# Interface edits in a minibinder against a HicB-like antitoxin

The target was the HicB-like antitoxin of toxin-antitoxin system domain-containing protein from the Rhizobium/Agrobacterium group.

Target sequence: MNDYPMIIVPLSENDGGGFMSLVPDLPGCMSDGETQSEALQNGLLAVKEWIDEAKRLGKEVPEPGAAAIRAAKKDRAMAKAFKTLASKFDDIDGRVQDLEENIKELSSTAQNMDDWVRFSGLTGLPLTGEEPKALPC

Starting binder sequence: ESLDELKEEGKYVFRFRFRSKSGREFAVILVHPEPELTPEEAEEKRRAARRLAREYVPDVDELLDEVRLN

Here is the predicted structure of the unmutated complex.
Amino acid sequence: MNDYPMIIVPLSENDGGGFMSLVPDLPGCMSDGETQSEALQNGLLAVKEWIDEAKRLGKEVPEPGAAAIRAAKKDRAMAKAFKTLASKFDDIDGRVQDLEENIKELSSTAQNMDDWVRFSGLTGLPLTGEEPKALPC
Amino acid sequence: ESLDELKEEGKYVFRFRFRSKSGREFAVILVHPEPELTPEEAEEKRRAARRLAREYVPDVDELLDEVRLN
């Protein structure tokens, strides 16, 4: 009659306890029970009811396995997204390293300018004196 | 009952029980057209069950057992 996969999960005590059953291939098809076996039995009934209602409304009934195909596609898409995200983190790391080098260069340049000012004096040295050499990076 | 009806239709119900990293125990129910799974079929169903479970229990971890219910 049906080959639809079912997932049975325990409900927390705040949700009343017991078990919920759901059918990934049939959106909104779910039920519950106090035991896994009861939730399974109620879930099988829910599948029948879902299909009967879909047929009454003229809606398409998803084939068994549709959720597994969607999950496999999502896994591939997620793997691609993780590779893209990792590349962006590598780019960020590189930009942080570049910024740190620029800050180091600016600090070294400021030090060299400060040394030049102390060496030359603002008011006393001839403009023909040698400047302290700034080190480029 | 419904499990007996499925068996009469040549449909066999397998339960794959998992534990999440947070310690929740849950099950995935899969149907197969034969009463026994070859080792290759069993591995395929374990992978399929885990893949489906991940959609609802992202921290799925250990497979505890697999049992035919009918």
């Amino acid at each position: 009659m049906n080959d639809y996969p079912m997932i049975i999960v325990p409900l927390s005590e705040n949700d009343g306890g017991g078990f919920m059953s759901l059918v990934p291939d049939l959106p909104g098809c779910m039920s519950d029970g106090e035991t896994q076996s009861e939730a399974l039995q109620n879930g099988l009934l829910a599948v029948k009811e879902w299909i009967d209602e879909a047929k009454r409304l003229g809606k398409e009934v998803p084939e068994p396995g549709a959720a597994a195909i969607r999950a496999a596609k999502k896994d591939r898409a997620m793997a691609k997204a993780f590779k893209t995200l990792a590349s962006k983190f590598d780019d960020i790391d590189g930009r942080v390293q570049d910024l740190e080098e620029n800050i180091k260069e600016l600090s070294s340049t400021a030090q060299n300018m400060d040394d030049w000012v102390r060496f030359s004096g603002l008011t006393g040295l001839p403009l023909t004196g040698e400047e302290p050499k700034a080190l480029p990076c | 009952e419904s499990l007996d009806e499925l068996k009469e239709e040549g449909k066999y119900v397998f339960r794959f029980r998992f534990r999440s990293k947070s310690g929740r125990e849950f099950a995935v129910i899969l149907v197969h057209p034969e009463p026994e799974l070859t080792p290759e079929e069993a591995e395929e169903k374990r992978r399929a069950a885990r893949r489906l479970a991940r959609e609802y229990v992202p921290d799925v971890d250990e497979l505890l057992d697999e049992v035919r219910l009918n």

All structures and outcomes described here were predicted computationally and have not been verified by measurement.

## The binder's second strand and second helix

Variant 1 carried E25A, L30S and L52N. Binder Glu25 had grazed target Pro10, while both leucines had rested on target Pro5, with Leu52 also reaching Ala67 and Ala68. The result was a large predicted loss against the starting design. No reliable pose emerged, possibly because polar side chains could not replace the leucines' nonpolar packing.

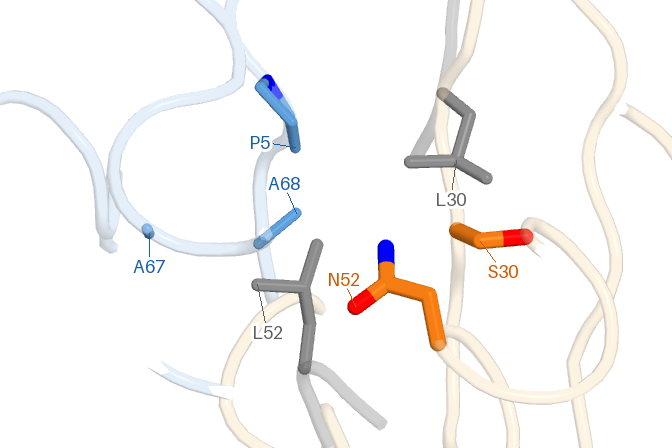
L52N and L30S overlaid on the earlier pose near target Pro5, Ala67 and Ala68, with old side chains gray, new ones orange and target residues blue. Dashes in these pictures mark polar contacts in a single prediction; the text goes by what most predictions agree on, which may be fewer bonds.

Variant 2 combined E25D, L52F and V57A. Binder Leu52 had covered target Pro5, Ala67 and Ala68, while Glu25 and Val57 had brushed target Pro10 and Val9, respectively. The edits were expected to reduce affinity. Phe52 met target Pro5 and Pro24 but left both alanines, suggesting that a ring fitted less well.

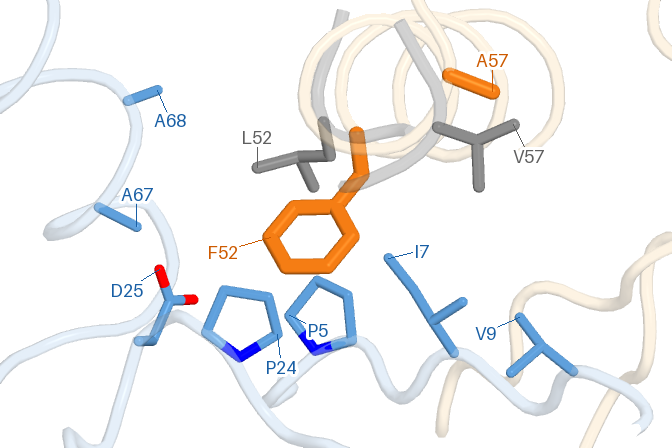
L52F and V57A with target Pro5, Val9, Pro24, Ala67 and Ala68.

Variant 3 introduced R24H and E55P. Binder Arg24 had skimmed target Val9 and Pro10; Glu55 had touched target Ala71 and formed a salt bridge with Lys74. A much weaker binder was expected, and its placement was uncertain. Proline removed the charge and probably distorted the helix.

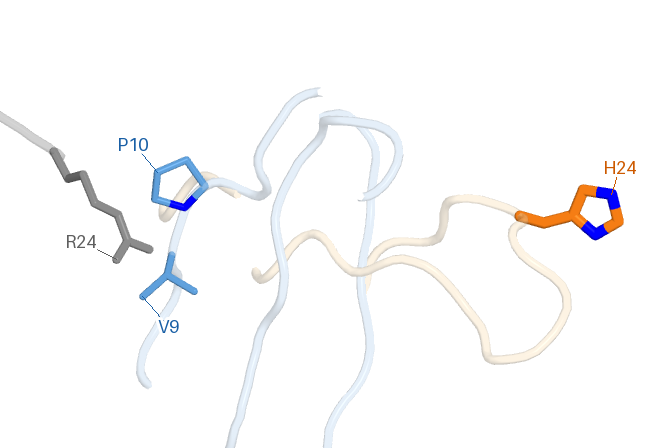
R24H overlaid on the earlier pose beside target Val9 and Pro10.

Variant 4 carried E1F, E25I and A27L. The glutamates had grazed target Gln41 and Pro10, and binder Ala27 had shared a backbone hydrogen bond with target Ile8. It was far inferior by the score. Leu27 kept that bond and reached target Gln36, but the binder shifted and its Lys11 lost a salt bridge to target Asp3. Leucine may have crowded the paired strands.

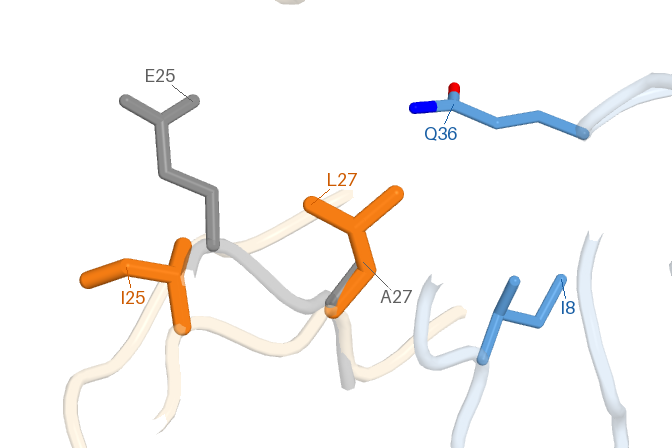
A27L and E25I with target Ile8 and Gln36.

In variant 5, E25K and A53N replaced residues in marginal contact with target Pro10 and Ile7. The predicted loss was large. The complex could not be modelled confidently, which those faint contacts did not explain.

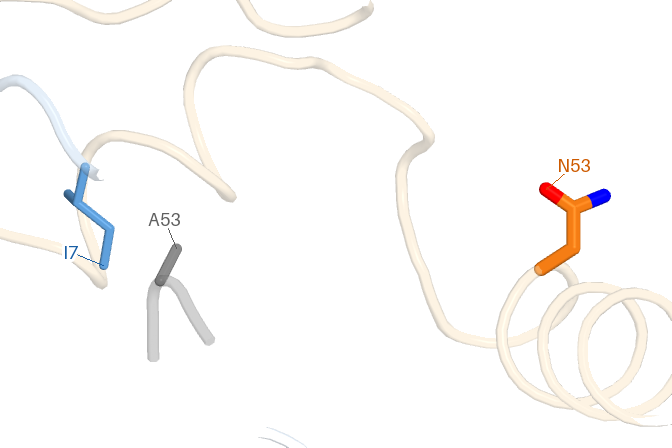
A53N overlaid on the earlier pose beside target Ile7.

Variant 6 paired E1S with A27K, at positions that had grazed target Gln41 and hydrogen-bonded to the Ile8 backbone. The pair was expected to reduce affinity sharply. No dependable pose was found; a long, charged lysine may have been unsuitable beside target Ile8.

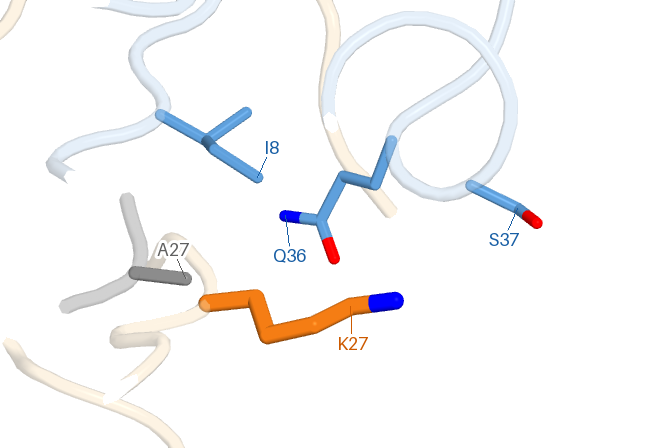
A27K overlaid on the earlier pose near target Ile8, Gln36 and Ser37.

Variant 7 combined A27E, E55F and Y56T. Binder Ala27 had paired with target Ile8, Glu55 had met target Ala71 and Lys74, and Tyr56 had covered target Ile7, Leu22 and Pro24. It was expected to be a much weaker binder. Glu27 gained a hydrogen bond to target Gln36, but Phe55 lacked the salt bridge and Thr56 fell short of target Pro24. These losses plausibly outweighed the new contacts.

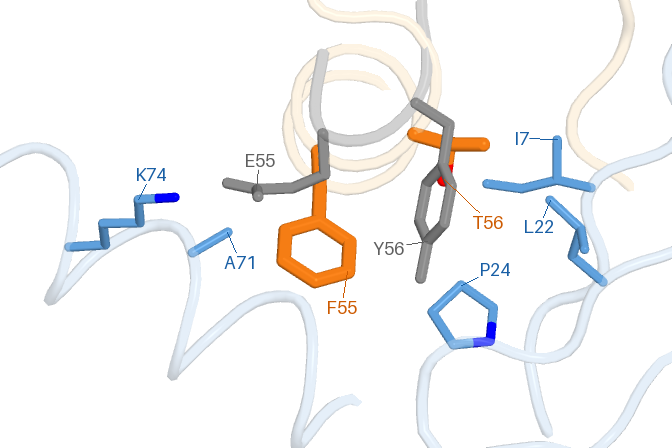
Y56T and E55F with target Ile7, Leu22, Pro24, Ala71 and Lys74.

Variant 8 carried A27V, V31I and R51L. Binder Ala27 had paired with target Ile8, Val31 had touched target Asp3, and Arg51 had lain across target Ala71 and Ala72 while forming a salt bridge with Asp75. The outcome was a predicted gain, and this became the working design. Val27 kept its backbone bond and added packing against target Ile8 and Gln36. Ile31 still touched target Asp3, and Leu51 met all three of arginine's partners without the salt bridge. Better nonpolar fit was a likely cause, although no edit was isolated.

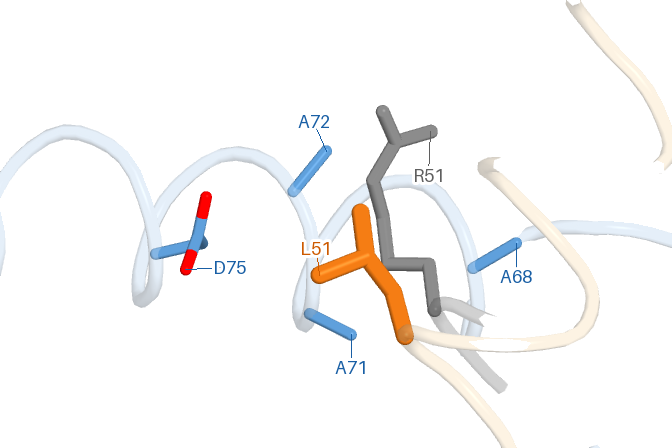
R51L with target Ala68, Ala71, Ala72 and Asp75.

## The paired strands and their flanking contacts

Variant 9 added V27Q, I29W and L69I to the working design. Binder Val27 had contacted target Ile8 and Gln36, Ile29 had contacted target Met6 and Leu40, and Leu69 had grazed that same leucine. A large predicted loss followed. Both backbone bonds survived, but Gln27 lost valine's packing and Trp29 lay against target Ile8, Gln36 and Leu40 in a shifted pose. Tryptophan was perhaps too bulky.

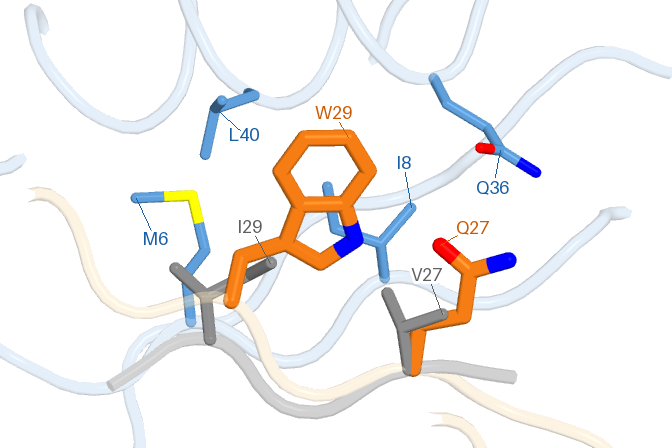
I29W and V27Q with target Met6, Ile8, Gln36 and Leu40.

In variant 10, L6P, F26L and I29V replaced side chains resting on target Leu44, on Val9, and on Met6 and Leu40, respectively. It was inferior by the score. Binder Pro6 made no lasting contact, Leu26 only skimmed the target strand, and Val29 moved its packing to target Ile8. Reduced hydrophobic coverage probably contributed, as might proline within the first helix.

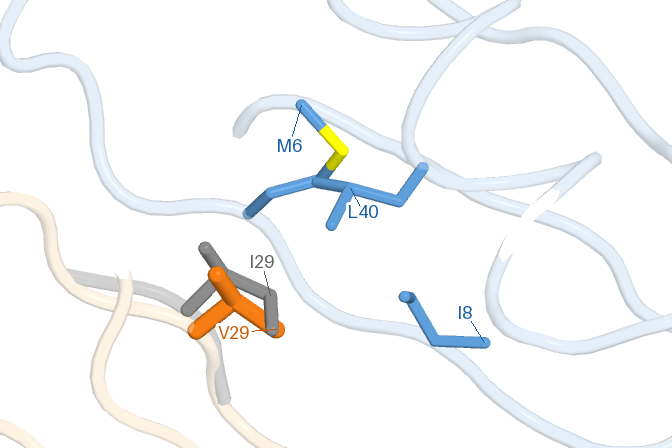
I29V with target Met6, Ile8 and Leu40.

Variant 11 introduced I29T, L30M and E55D. Binder Ile29 had engaged target Met6 and Leu40, Leu30 had covered target Pro5, and Glu55 had reached target Ala71 and Lys74. The edits were expected to reduce affinity greatly. In the shifted pose, Met30 retained its partner, but Thr29 lost the backbone bond and Asp55 the salt bridge. Threonine may have been too polar and aspartate too short.

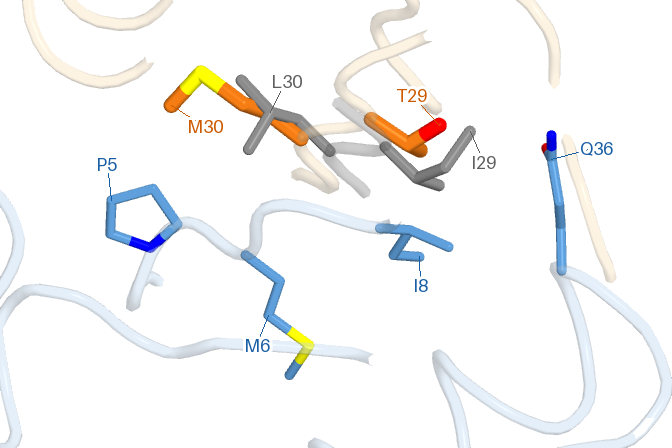
I29T and L30M near target Pro5, Met6, Ile8 and Gln36, with the old binder overlaid on the new pose.

Variant 12 carried E1Q, F26Y and Y56N. Binder Glu1 had grazed target Gln41, Phe26 had rested on target Val9, and Tyr56 had covered target Ile7, Leu22 and Pro24. A far weaker binder was expected. It adopted a different pose, with Tyr26 on target Ile7 and Asn56 only brushing target Gly65 and Ala68. Removing the ring at position 56 may have released a hydrophobic anchor.

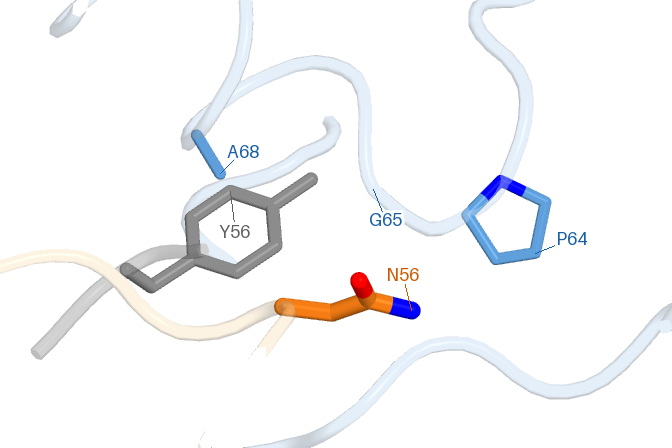
Y56N near target Pro64, Gly65 and Ala68, with the old binder overlaid on the new pose.

## The target helix around Ala68 and Ala71

Variant 13 combined F26L, I31V and L51V. Binder Phe26 and Ile31 had touched target Val9 and Asp3, and Leu51 had spanned target Ala71, Ala72 and Asp75. This gave a predicted loss. The first two positions kept their partners, but Val51 reached only target Ala71, and binder Tyr56 rearranged its contacts. Valine was possibly too short at position 51, and it also favors helices less than leucine does.

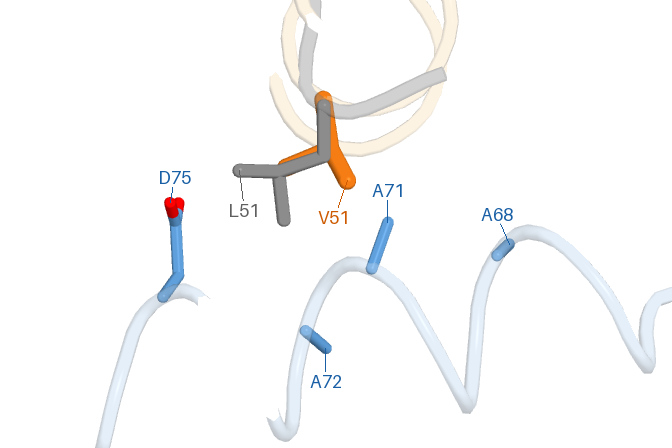
L51V with target Ala68, Ala71, Ala72 and Asp75.

Variant 14 introduced E25F, I31Y and L52W. Binder Glu25 had grazed target Pro10, Ile31 had touched target Asp3, and Leu52 had sat among target Pro5, Pro24, Ala67 and Ala68. By the score, it was far inferior. Tyr31 added target Tyr4 and Trp52 added target Asp25 and Gly65, yet the pose moved and binder Val27 left target Gln36. The larger rings may have gained contacts at the expense of overall fit.

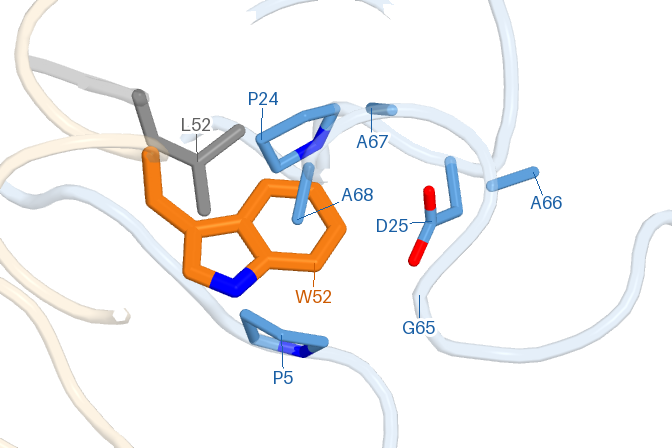
L52W with target Pro5, Pro24, Asp25 and Gly65 through Ala68.

## The strand end at target Val9 and Pro10

Variant 15 paired R24Y with F26M. Binder Arg24 had hydrogen-bonded to the backbone of target Pro10, and Phe26 had covered target Val9. Predicted affinity was essentially unchanged, and the working design was retained. Tyr24 leaned on target Pro10 and Met26 on target Val9, so new packing perhaps offset the lost bond and contacts lost elsewhere.

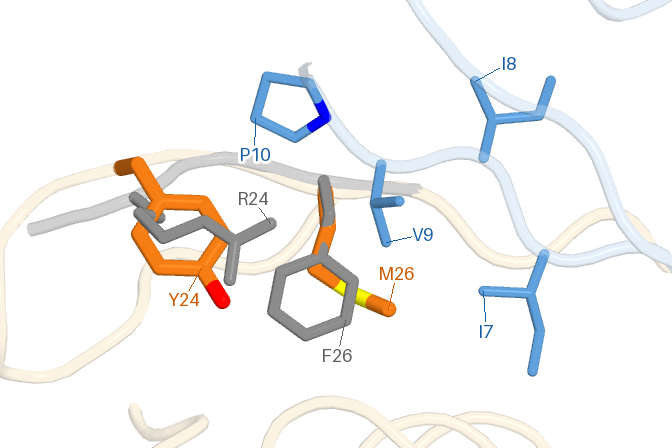
F26M and R24Y with target Ile7, Ile8, Val9 and Pro10.

In variant 16, L3S and F26W replaced side chains lying against target Leu40 and Val9, respectively. It was expected to be a weaker binder. Trp26 kept its partner, whereas Ser3 made no stable contact and binder Val27 left target Gln36. Losing the leucine's packing was one plausible cost.

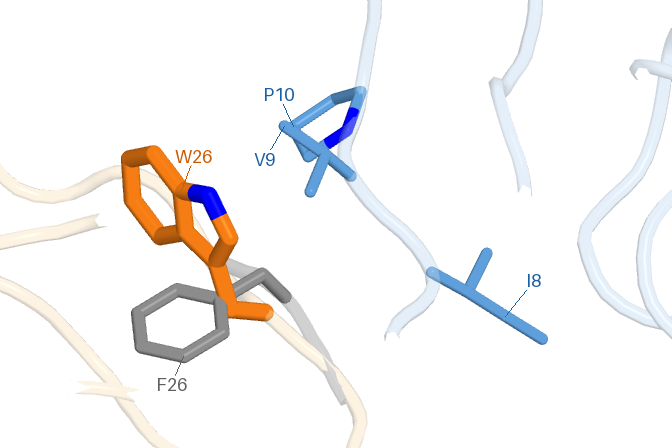
F26W with target Ile8, Val9 and Pro10.

Variant 17 carried R24V and A48E. Binder Arg24 had bonded to the backbone of target Pro10, and Ala48 had grazed target Ala68. The edits were expected to enhance affinity and were kept. Val24 now rested on target Pro10, Glu48 on target Ala68, and binder Pro33 on target Met1. The added packing probably helped, though the edits' contributions could not be separated.

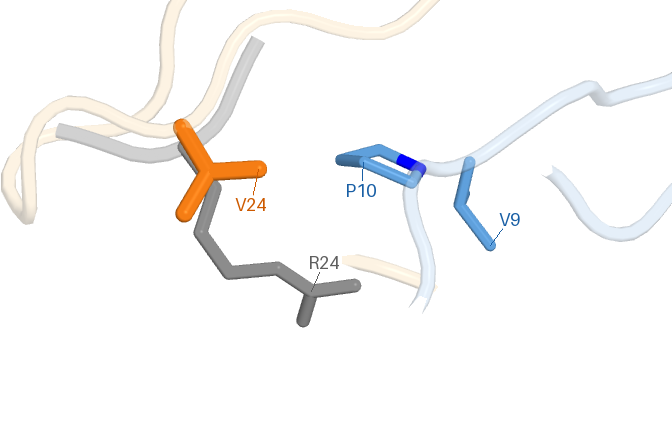
R24V with target Val9 and Pro10.

## The whole interface

Variant 17 was the best design overall, carrying R24V, A27V, V31I, A48E and R51L. It represented a large predicted gain over the start, with a confidently modelled interface.

Final binder sequence: ESLDELKEEGKYVFRFRFRSKSGVEFVVILIHPEPELTPEEAEEKRREARLLAREYVPDVDELLDEVRLN

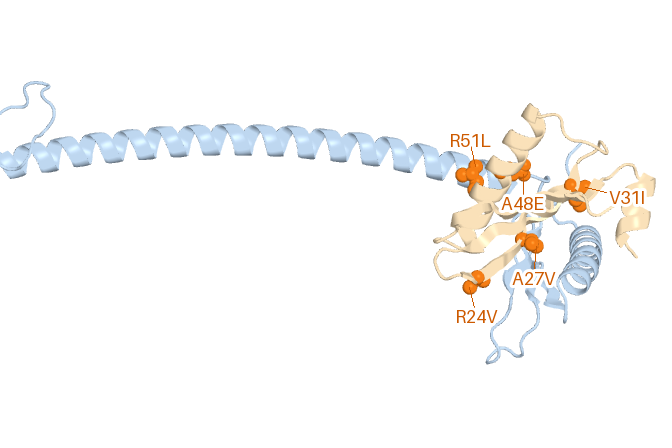
The final complex, with the target pale blue, the binder pale orange and side chains differing from the start as orange spheres.

The predictions favored a binder strand hydrogen-bonded to the backbone of target Ile8 and Met6 through compact, branched Val27 and Ile29. Nonpolar side chains at binder positions 24, 26, 30 and 31 extended this surface, and Leu3 and Leu6 covered target Leu40 and Leu44. On the binder's second helix, the favored set was Glu48 against target Ala68, leucines at 51 and 52 against the target's alanines and prolines, and aromatic Tyr56 against target Ile7, Leu22 and Pro24. Binder Arg54 and Glu55 supplied salt bridges to target Asp75 and Lys74.

The predictions disfavored variants with long or charged residues at binder position 27, large rings at 29 or 52, smaller or polar replacements at 3, 29, 30, 52 or 56, loss of Glu55, or proline within a helix. Because edits always came in groups, each single-position preference remained an inference.